Interviewer: What is the target?

Designer: Selenoprotein O from Arachnia propionica, possibly just one domain of it.

Interviewer: The target sequence is MSTAMHFPDDIRRILSGAGWSPNRRVDASAWEAVAAAEEWEVVKPARSFLSRFAGLTITWPAPDGSDREVLLGIGRELEDPSRYEEVVGARLTPVGLGFNRHHTFFIGADGAMYGAFDGDLVRWGTDTVAGLTVVLRNGRPVPLAGF

The starting design, a 94-residue minibinder, is RRELSEEERREREEYERERREKREIRDELIRILVEKLRRRGDPEARRLRSRAEFDMARVYTGEAWDFFRMVDEVYENGLDPEESIDRFMRKHGM

The two are predicted to dock like this:
């Protein structure tokens, strides 16, 4: 089934290095249990994302040759989404960490990828393919708000 | 709902303390960076409406990964914040 996620070749190579494939499916129940314990809603696009990506550590090079990484999945250390939902206009599910654990990634009910640096909200992409592509190409997000 | 053990609660409190302390270092480093950019007459600093917007714009440049690495090094190694910002600015052509 090749129905959704068509990453550019460079991004697919990075994802493959982390153990991802288009056919990857995982049982997300443990991560969803953490969300339930934290009273975080798991929106449908986030559930879909988790079923494909949860549990991965993705590592890729910075322009200076150092390694960057993101950790995908739900843990209690992720930032609570509630204050950002008003600006976004959609419910958000925290789904990962990046930037040396200073950044929480979110997936919105609108399907977009967002993130926050503990009060500084950004949009990475209008869907998860676009968002991961910007992240893994060391690109810039769109700033949305500061708190 | 499962109650945290005493060990788990202690670990959570330690994690939260580290996060708070790193947040304080981050905010101090941002304040120093903003002040030095404003003293140099940086056009980006003059166009932004508020301190928060300026801080956000600087964090969201291509330097963000390196900036948060600097926060971690200041925290872990007790580095001088102003010297750290000077090095960061030289590295990134600021």
């Amino acid at each position: 089934m090749s129905t959704a996620m068509h990453f550019p070749d460079d991004i697919r190579r990075i994802l493959s290095g982390a153990g991802w494939s288009p056919n990857r499916r995982v049982d997300a129940s443990a991560w969803e249990a953490v969300a339930a314990a934290e009273e975080w809603e798991v929106v449908k696009p986030a559930r879909s994302f988790l079923s494909r990506f949860a549990g991965l550590t993705i590592t890729w090079p910075a322009p200076d040759g150092s390694d960057r990484e993101v950790l995908l999945g739900i843990g209690r250390e992720l930032e609570d989404p509630s204050r950002y939902e008003e600006v976004v206009g959609a419910r958000l599910t925290p789904v990962g960490l990046g930037f040396n654990r200073h950044h929480t990634f979110f997936i919105g009910a609108d399907g977009a990828m967002y993130g926050a640096f503990d009060g500084d909200l950004v949009r990475w992409g209008t869907d998860t393919v676009a968002g991961l592509t910007v992240v893994l190409r060391n690109g810039r997000p769109v700033p949305l708000a500061g708190f | 709902r499962r109650e945290l053990s005493e060990e788990e609660r202690r670990e959570r409190e330690e994690y939260e303390r580290e996060r708070r302390e790193k947040r304080e270092i981050r905010d101090e480093l941002i304040r120093i960076l903003v002040e030095k950019l404003r003293r140099r007459g940086d056009p980006e600093a003059r166009r932004l409406r508020s301190r928060a917007e300026f801080d956000m714009a600087r964090v969201y440049t291509g330097e963000a990964w390196d900036f948060f690495r600097m926060v971690d090094e200041v925290y872990e190694n007790g580095l001088d914040p102003e010297e750290s910002i000077d090095r960061f600015m030289r590295k990134h052509g600021m």

What is the site like?

Designer: It is mostly strands and loops, where the target's F99, H102 and F117 offer rings and its R76, E77, D118 and D120 offer charges. Every structure and outcome here is computed, with no binder made or measured.

Interviewer: Each swap changes a binder residue in the baseline, the best design so far. Is the L4→D/Y60→H candidate a better binder than the start?

Designer: No, it's predicted to be far poorer, with no reliable placement on the target. The binder's L4 only grazes the target's R76, whereas its Y60, in helix 3, rests against the target's F117, D120 and V122. A smaller, more polar histidine may suit that patch badly, though either swap could be responsible.

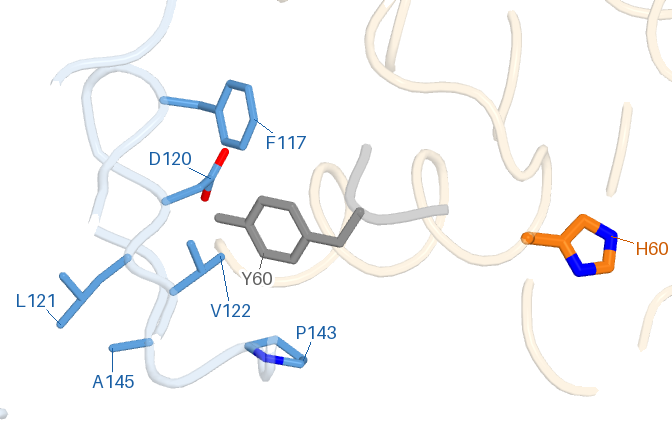
Y60→H on the baseline pose near the target's F117, D120 and V122, with the old side chain gray, the new one orange and target residues blue. These views use one predicted model apiece and draw its polar contacts as dashes; the text counts only contacts that most of the models share.

Interviewer: Is Y15→H/F68→Q predicted to bind more strongly?

Designer: No, it appears to bind far more weakly, and its pose is uncertain. In helix 1, Y15 lies against the target's E77 and hydrogen-bonds to its backbone. In helix 4, F68 meets the target's F99, H102 and F117. Glutamine probably replaces a ring poorly in that aromatic cluster, but the swaps aren't separated.

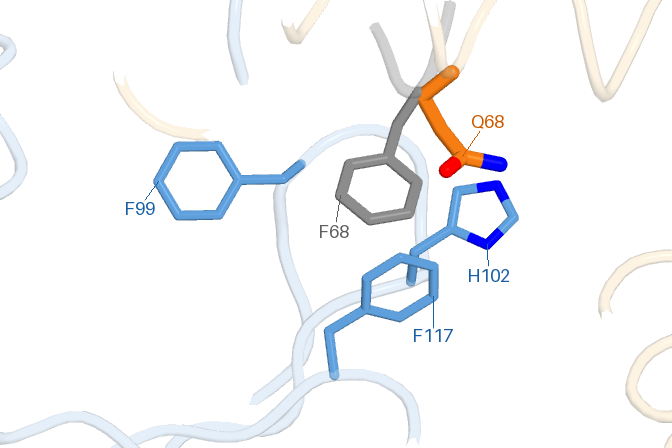
F68→Q beside the target's F99, H102 and F117.

Interviewer: Does Y60→F/G62→P make a better binder?

Designer: No, a worse one by prediction, again without a trustworthy pose. Phenylalanine keeps the ring at binder position 60, losing only the hydroxyl. G62 sits in a loop, just brushing the target's R68 and R140, and proline may forbid a turn that glycine allows.

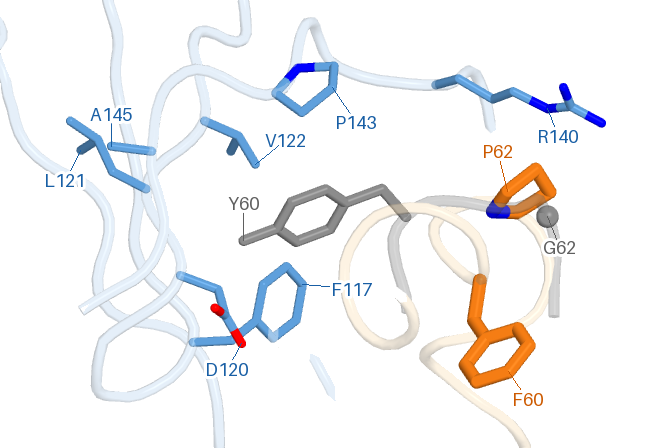
Y60→F/G62→P on the baseline pose, near the target's F117, D120, V122 and R140.

Interviewer: Does W65→I/K91→Y improve on the baseline?

Designer: No, it's modelled as much poorer, and can't be placed with confidence. W65, in helix 4, spreads across the target's W60, R68, G98 and F99, while K91, in helix 5, hardly reaches the target's D64. I suspect isoleucine covers too little of the tryptophan's broad footprint.

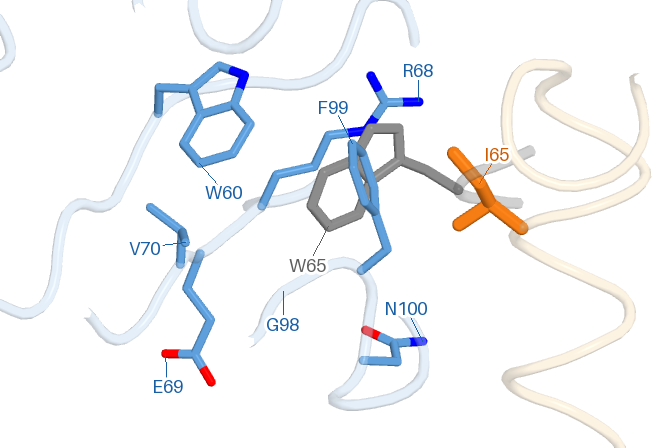
W65→I among the target's W60, R68, G98 and F99.

Interviewer: Is R12→L/A64→V expected to bind more strongly?

Designer: No, the predicted binding is comparable, so the starting design stays. Leucine in helix 1 removes a positive charge near the target's R76. Valine in helix 4 keeps alanine's contact with the target's F99 and also reaches F117, and the binder's R69 gains a salt bridge to the target's D64. These contacts don't explain the lack of gain.

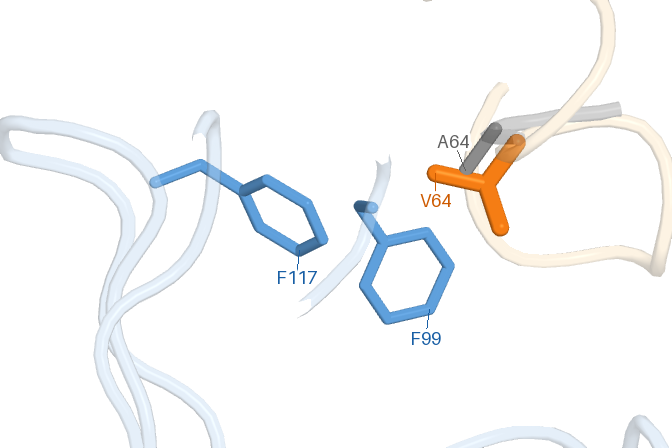
A64→V next to the target's F99 and F117.

Interviewer: Does R23→L/D72→N make it better?

Designer: No, the prediction is far worse, with no dependable pose. R23, in helix 1, forms a salt bridge with the target's D118, which leucine cannot. D72, in helix 4, hydrogen-bonds to the target's H102, and neutral asparagine may be a weaker partner. Either lost charge could matter.

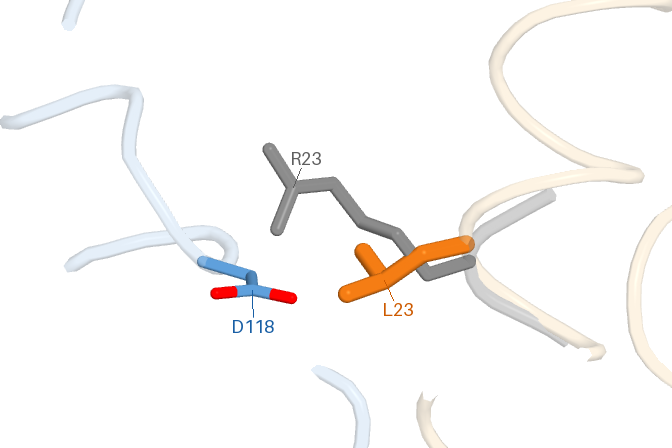
R23→L on the baseline pose, beside the target's D118.

Interviewer: Is R26→M/V71→Y a better binder than the baseline?

Designer: No, it's computed to be much poorer, and its position is unresolved. R26, in helix 1, donates a hydrogen bond to the backbone of the target's F117, which methionine's side chain cannot do. V71, in helix 4, sits against the target's H102, where tyrosine may be too bulky.

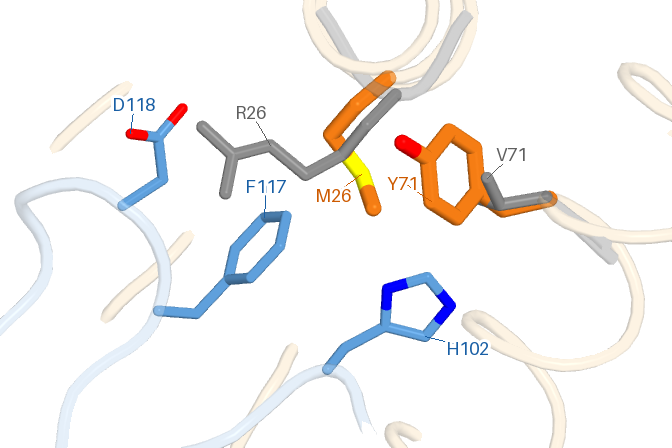
R26→M/V71→Y near the target's H102, F117 and D118.

Interviewer: Is Y15→F/E24→R predicted to bind more strongly?

Designer: Yes, it appears to, and it becomes the baseline. F15 still leans on the target's E77 but gives up the backbone hydrogen bond, so that bond seems dispensable. Position 24, also in helix 1, has no lasting target contact before or after. The contacts don't account for the gain.

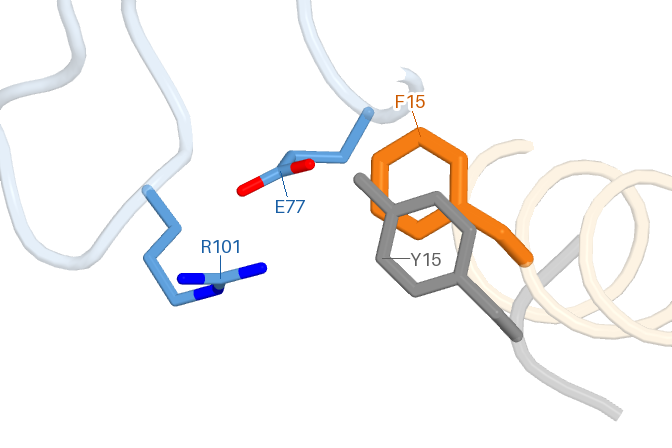
Y15→F near the target's E77 and R101.

Interviewer: Does M56→Y/D72→H make a better binder?

Designer: No, a far worse one in the modelling, with no credible pose. M56, in helix 3, touches the target's D120, and a rigid tyrosine may crowd that spot. Histidine at 72 removes the acidic partner of the target's H102. Both explanations remain open.

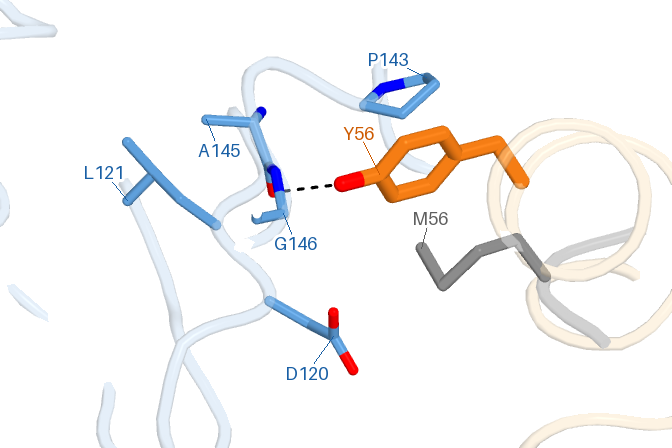
M56→Y near the target's D120, P143 and A145.

Interviewer: Does A52→N/R58→H beat the baseline?

Designer: Yes, it's the better binder by prediction, and both swaps carry forward. Neither loop position 52 nor helix 3 position 58 holds a steady target contact before or after, and the binder's M56 loses its contact with the target's D120. The interface offers no clear reason.

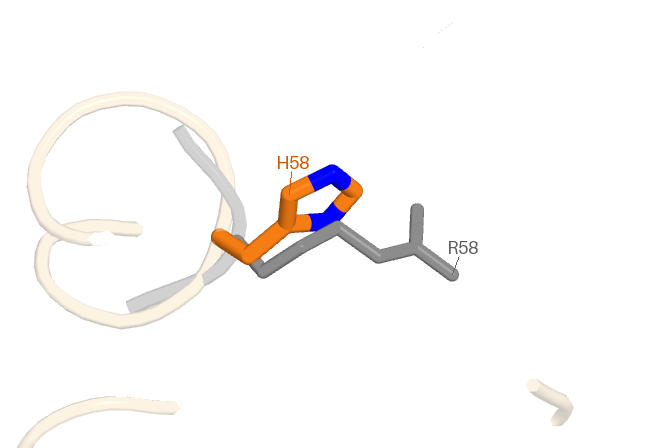
R58→H, with no target residue close enough to draw.

Interviewer: Is F15→Y/R26→K expected to bind more strongly?

Designer: No, it's expected to bind far more weakly. Tyrosine regains its hydrogen bond to the target's E77 backbone but lacks F15's contact with the target's R76. Lysine keeps arginine's bond to the target's F117 backbone and its salt bridge to D120, yet no longer rests against F117. Elsewhere, contacts come and go. Lost packing may outweigh the restored bond.

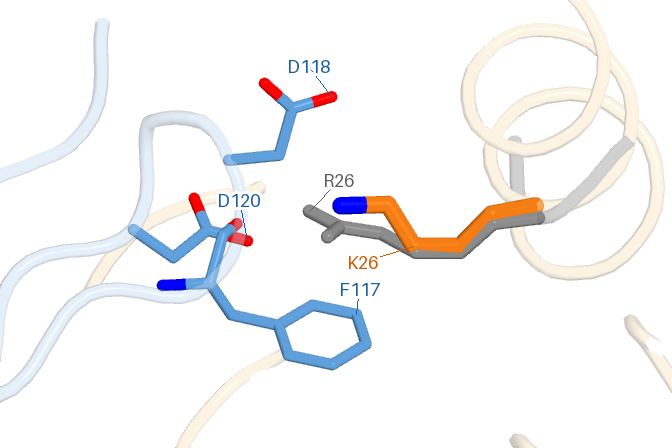
R26→K beside the target's F117, D118 and D120.

Interviewer: Does E11→L/R12→S make it better?

Designer: No, it's predicted to be worse. In this baseline, E11 forms a salt bridge with the target's R76, and R12 with the target's E38. Both vanish, as does the bridge from the binder's E8 to that same R76. Charge pairing seems to help hold this end of helix 1.

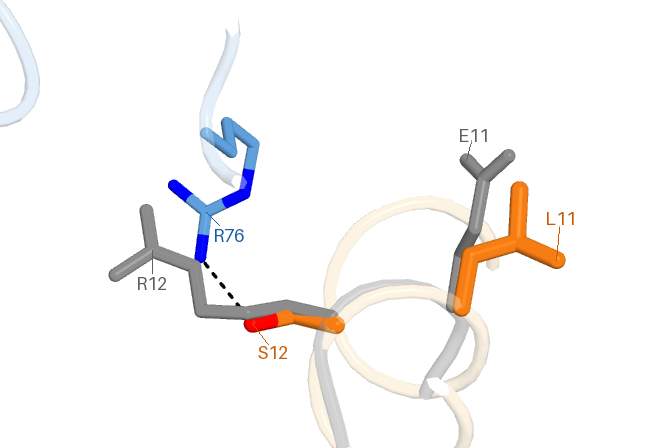
E11→L/R12→S near the target's R76, with the old binder laid onto the new pose.

Interviewer: Is E3→M/D72→Q a better binder than the baseline?

Designer: No, it's modelled as far poorer. Loop position 3 stays clear of the target either way. Q72 only skims the target's N100 and H102, losing aspartate's hydrogen bond, and the binder's R26 loses its bond to the target's F117 backbone. Asparagine, histidine and glutamine at 72 all accompany large drops, which suggests a short, acidic side chain matters, although none appears alone.

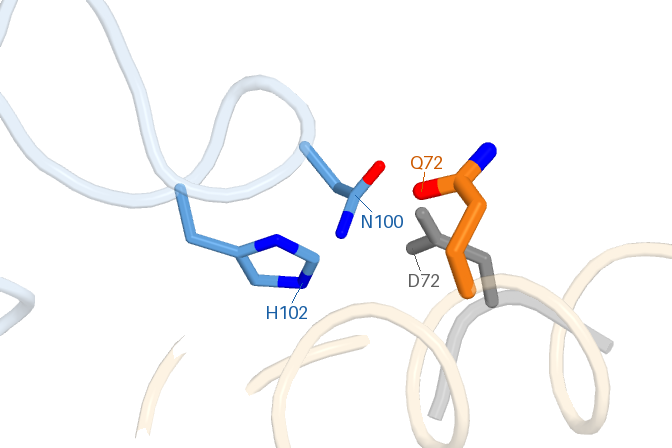
D72→Q near the target's N100 and H102.

Interviewer: Is E8→K/R26→E predicted to bind more strongly?

Designer: No, it appears far weaker, and no pose is convincing. Both swaps reverse a charge in a salt bridge. Lysine at 8, in helix 1, would face the target's R76, and glutamate at 26 its D120, so repulsion is plausible at both places.

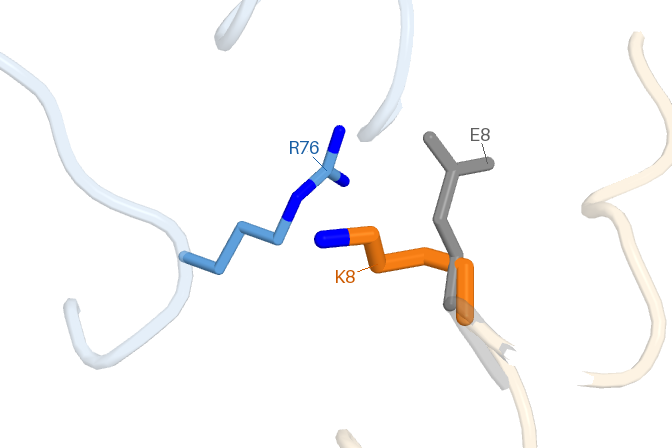
E8→K on the baseline pose, beside the target's R76.

Interviewer: Does R26→Q/Y60→L make a better binder?

Designer: Yes, the prediction says it does, and it becomes the baseline. Q26 stays against the target's F117 and trades the D120 salt bridge for a hydrogen bond. The binder's R23 takes over bonding to the F117 backbone, and its R19 gains contact with that residue as its F68 loses it. Binder position 60 no longer contacts the target steadily, as tyrosine or leucine. Position 26 seems not to need a positive charge, but neither swap can claim the gain alone.

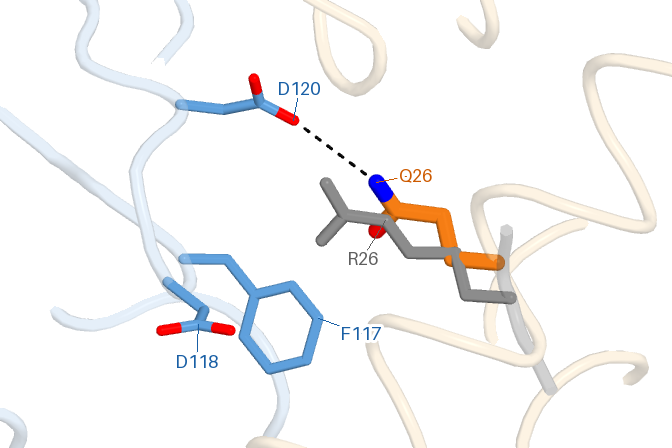
R26→Q beside the target's F117, D118 and D120.

Interviewer: Does D27→H/E53→F improve on the baseline?

Designer: Yes, it's predicted to be the better binder, and both swaps stay. Position 27, in helix 1, makes no steady contact either way. In helix 3, F53 keeps a backbone hydrogen bond to the target's D120, removes a negative charge beside it, and reaches the target's F147. The binder's R51 also engages F147, while its Q26 loses the hydrogen bond to D120. Less repulsion and added ring contact plausibly help.

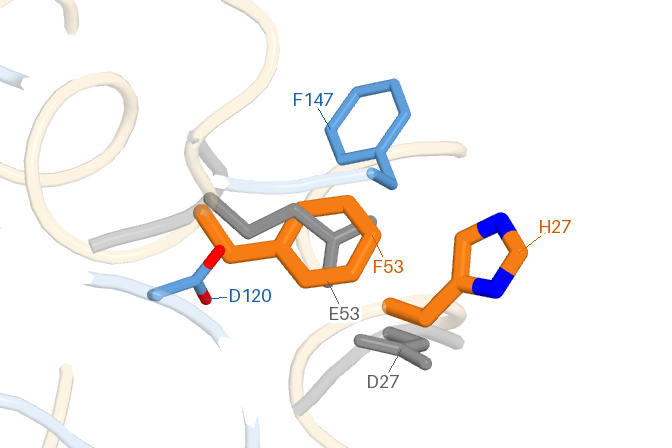
D27→H/E53→F, with the target's D120 and F147.

Interviewer: Which design comes out best overall?

Designer: That last candidate, predicted to bind far better than the start, with a confidently modelled interface. It carries Y15→F/E24→R/R26→Q/D27→H/A52→N/E53→F/R58→H/Y60→L.

Its sequence is RRELSEEERREREEFERERREKRRIQHELIRILVEKLRRRGDPEARRLRSRNFFDMAHVLTGEAWDFFRMVDEVYENGLDPEESIDRFMRKHGM

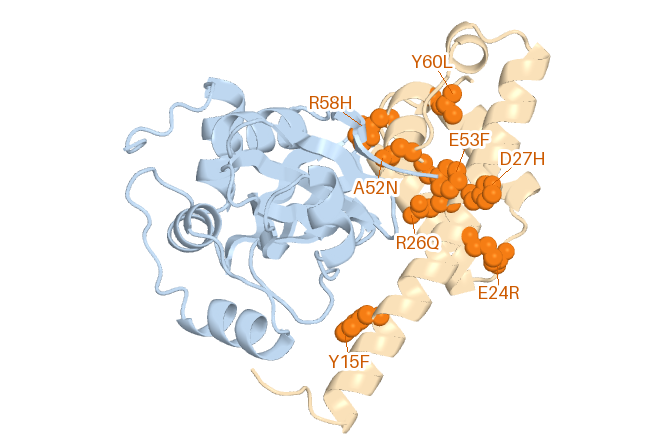
The final complex, with the target pale blue, the binder pale orange and side chains that differ from the start as orange spheres.

Interviewer: What does this target want from a binder?

Designer: The predictions favor a polar helix 1 alongside aromatic packing from helices 3 and 4. In helix 1, that means acids at 8 and 11 near the target's R76, arginine at 12 for its E38, and phenylalanine at 15 against its R76 and E77. The binder's R19, K22, R23 and Q26 surround the target's F117, with R23 also pairing with the target's D120.

In the final model, the binder's R51, F53 and M56 meet the target's F147, and its N52 hydrogen-bonds to the backbone of the target's L121 and A145. The binder's F54, H58, W65 and F68 all bring rings to the target's F99. Compact V71 and acidic D72 on the binder meet the target's H102.

The predictions argue against replacing D72, removing the rings at 65 and 68, stripping the charges from 11 and 12, or facing the target's R76 and D120 with like charges. Every swap comes paired with another, so each preference for a single position remains an inference.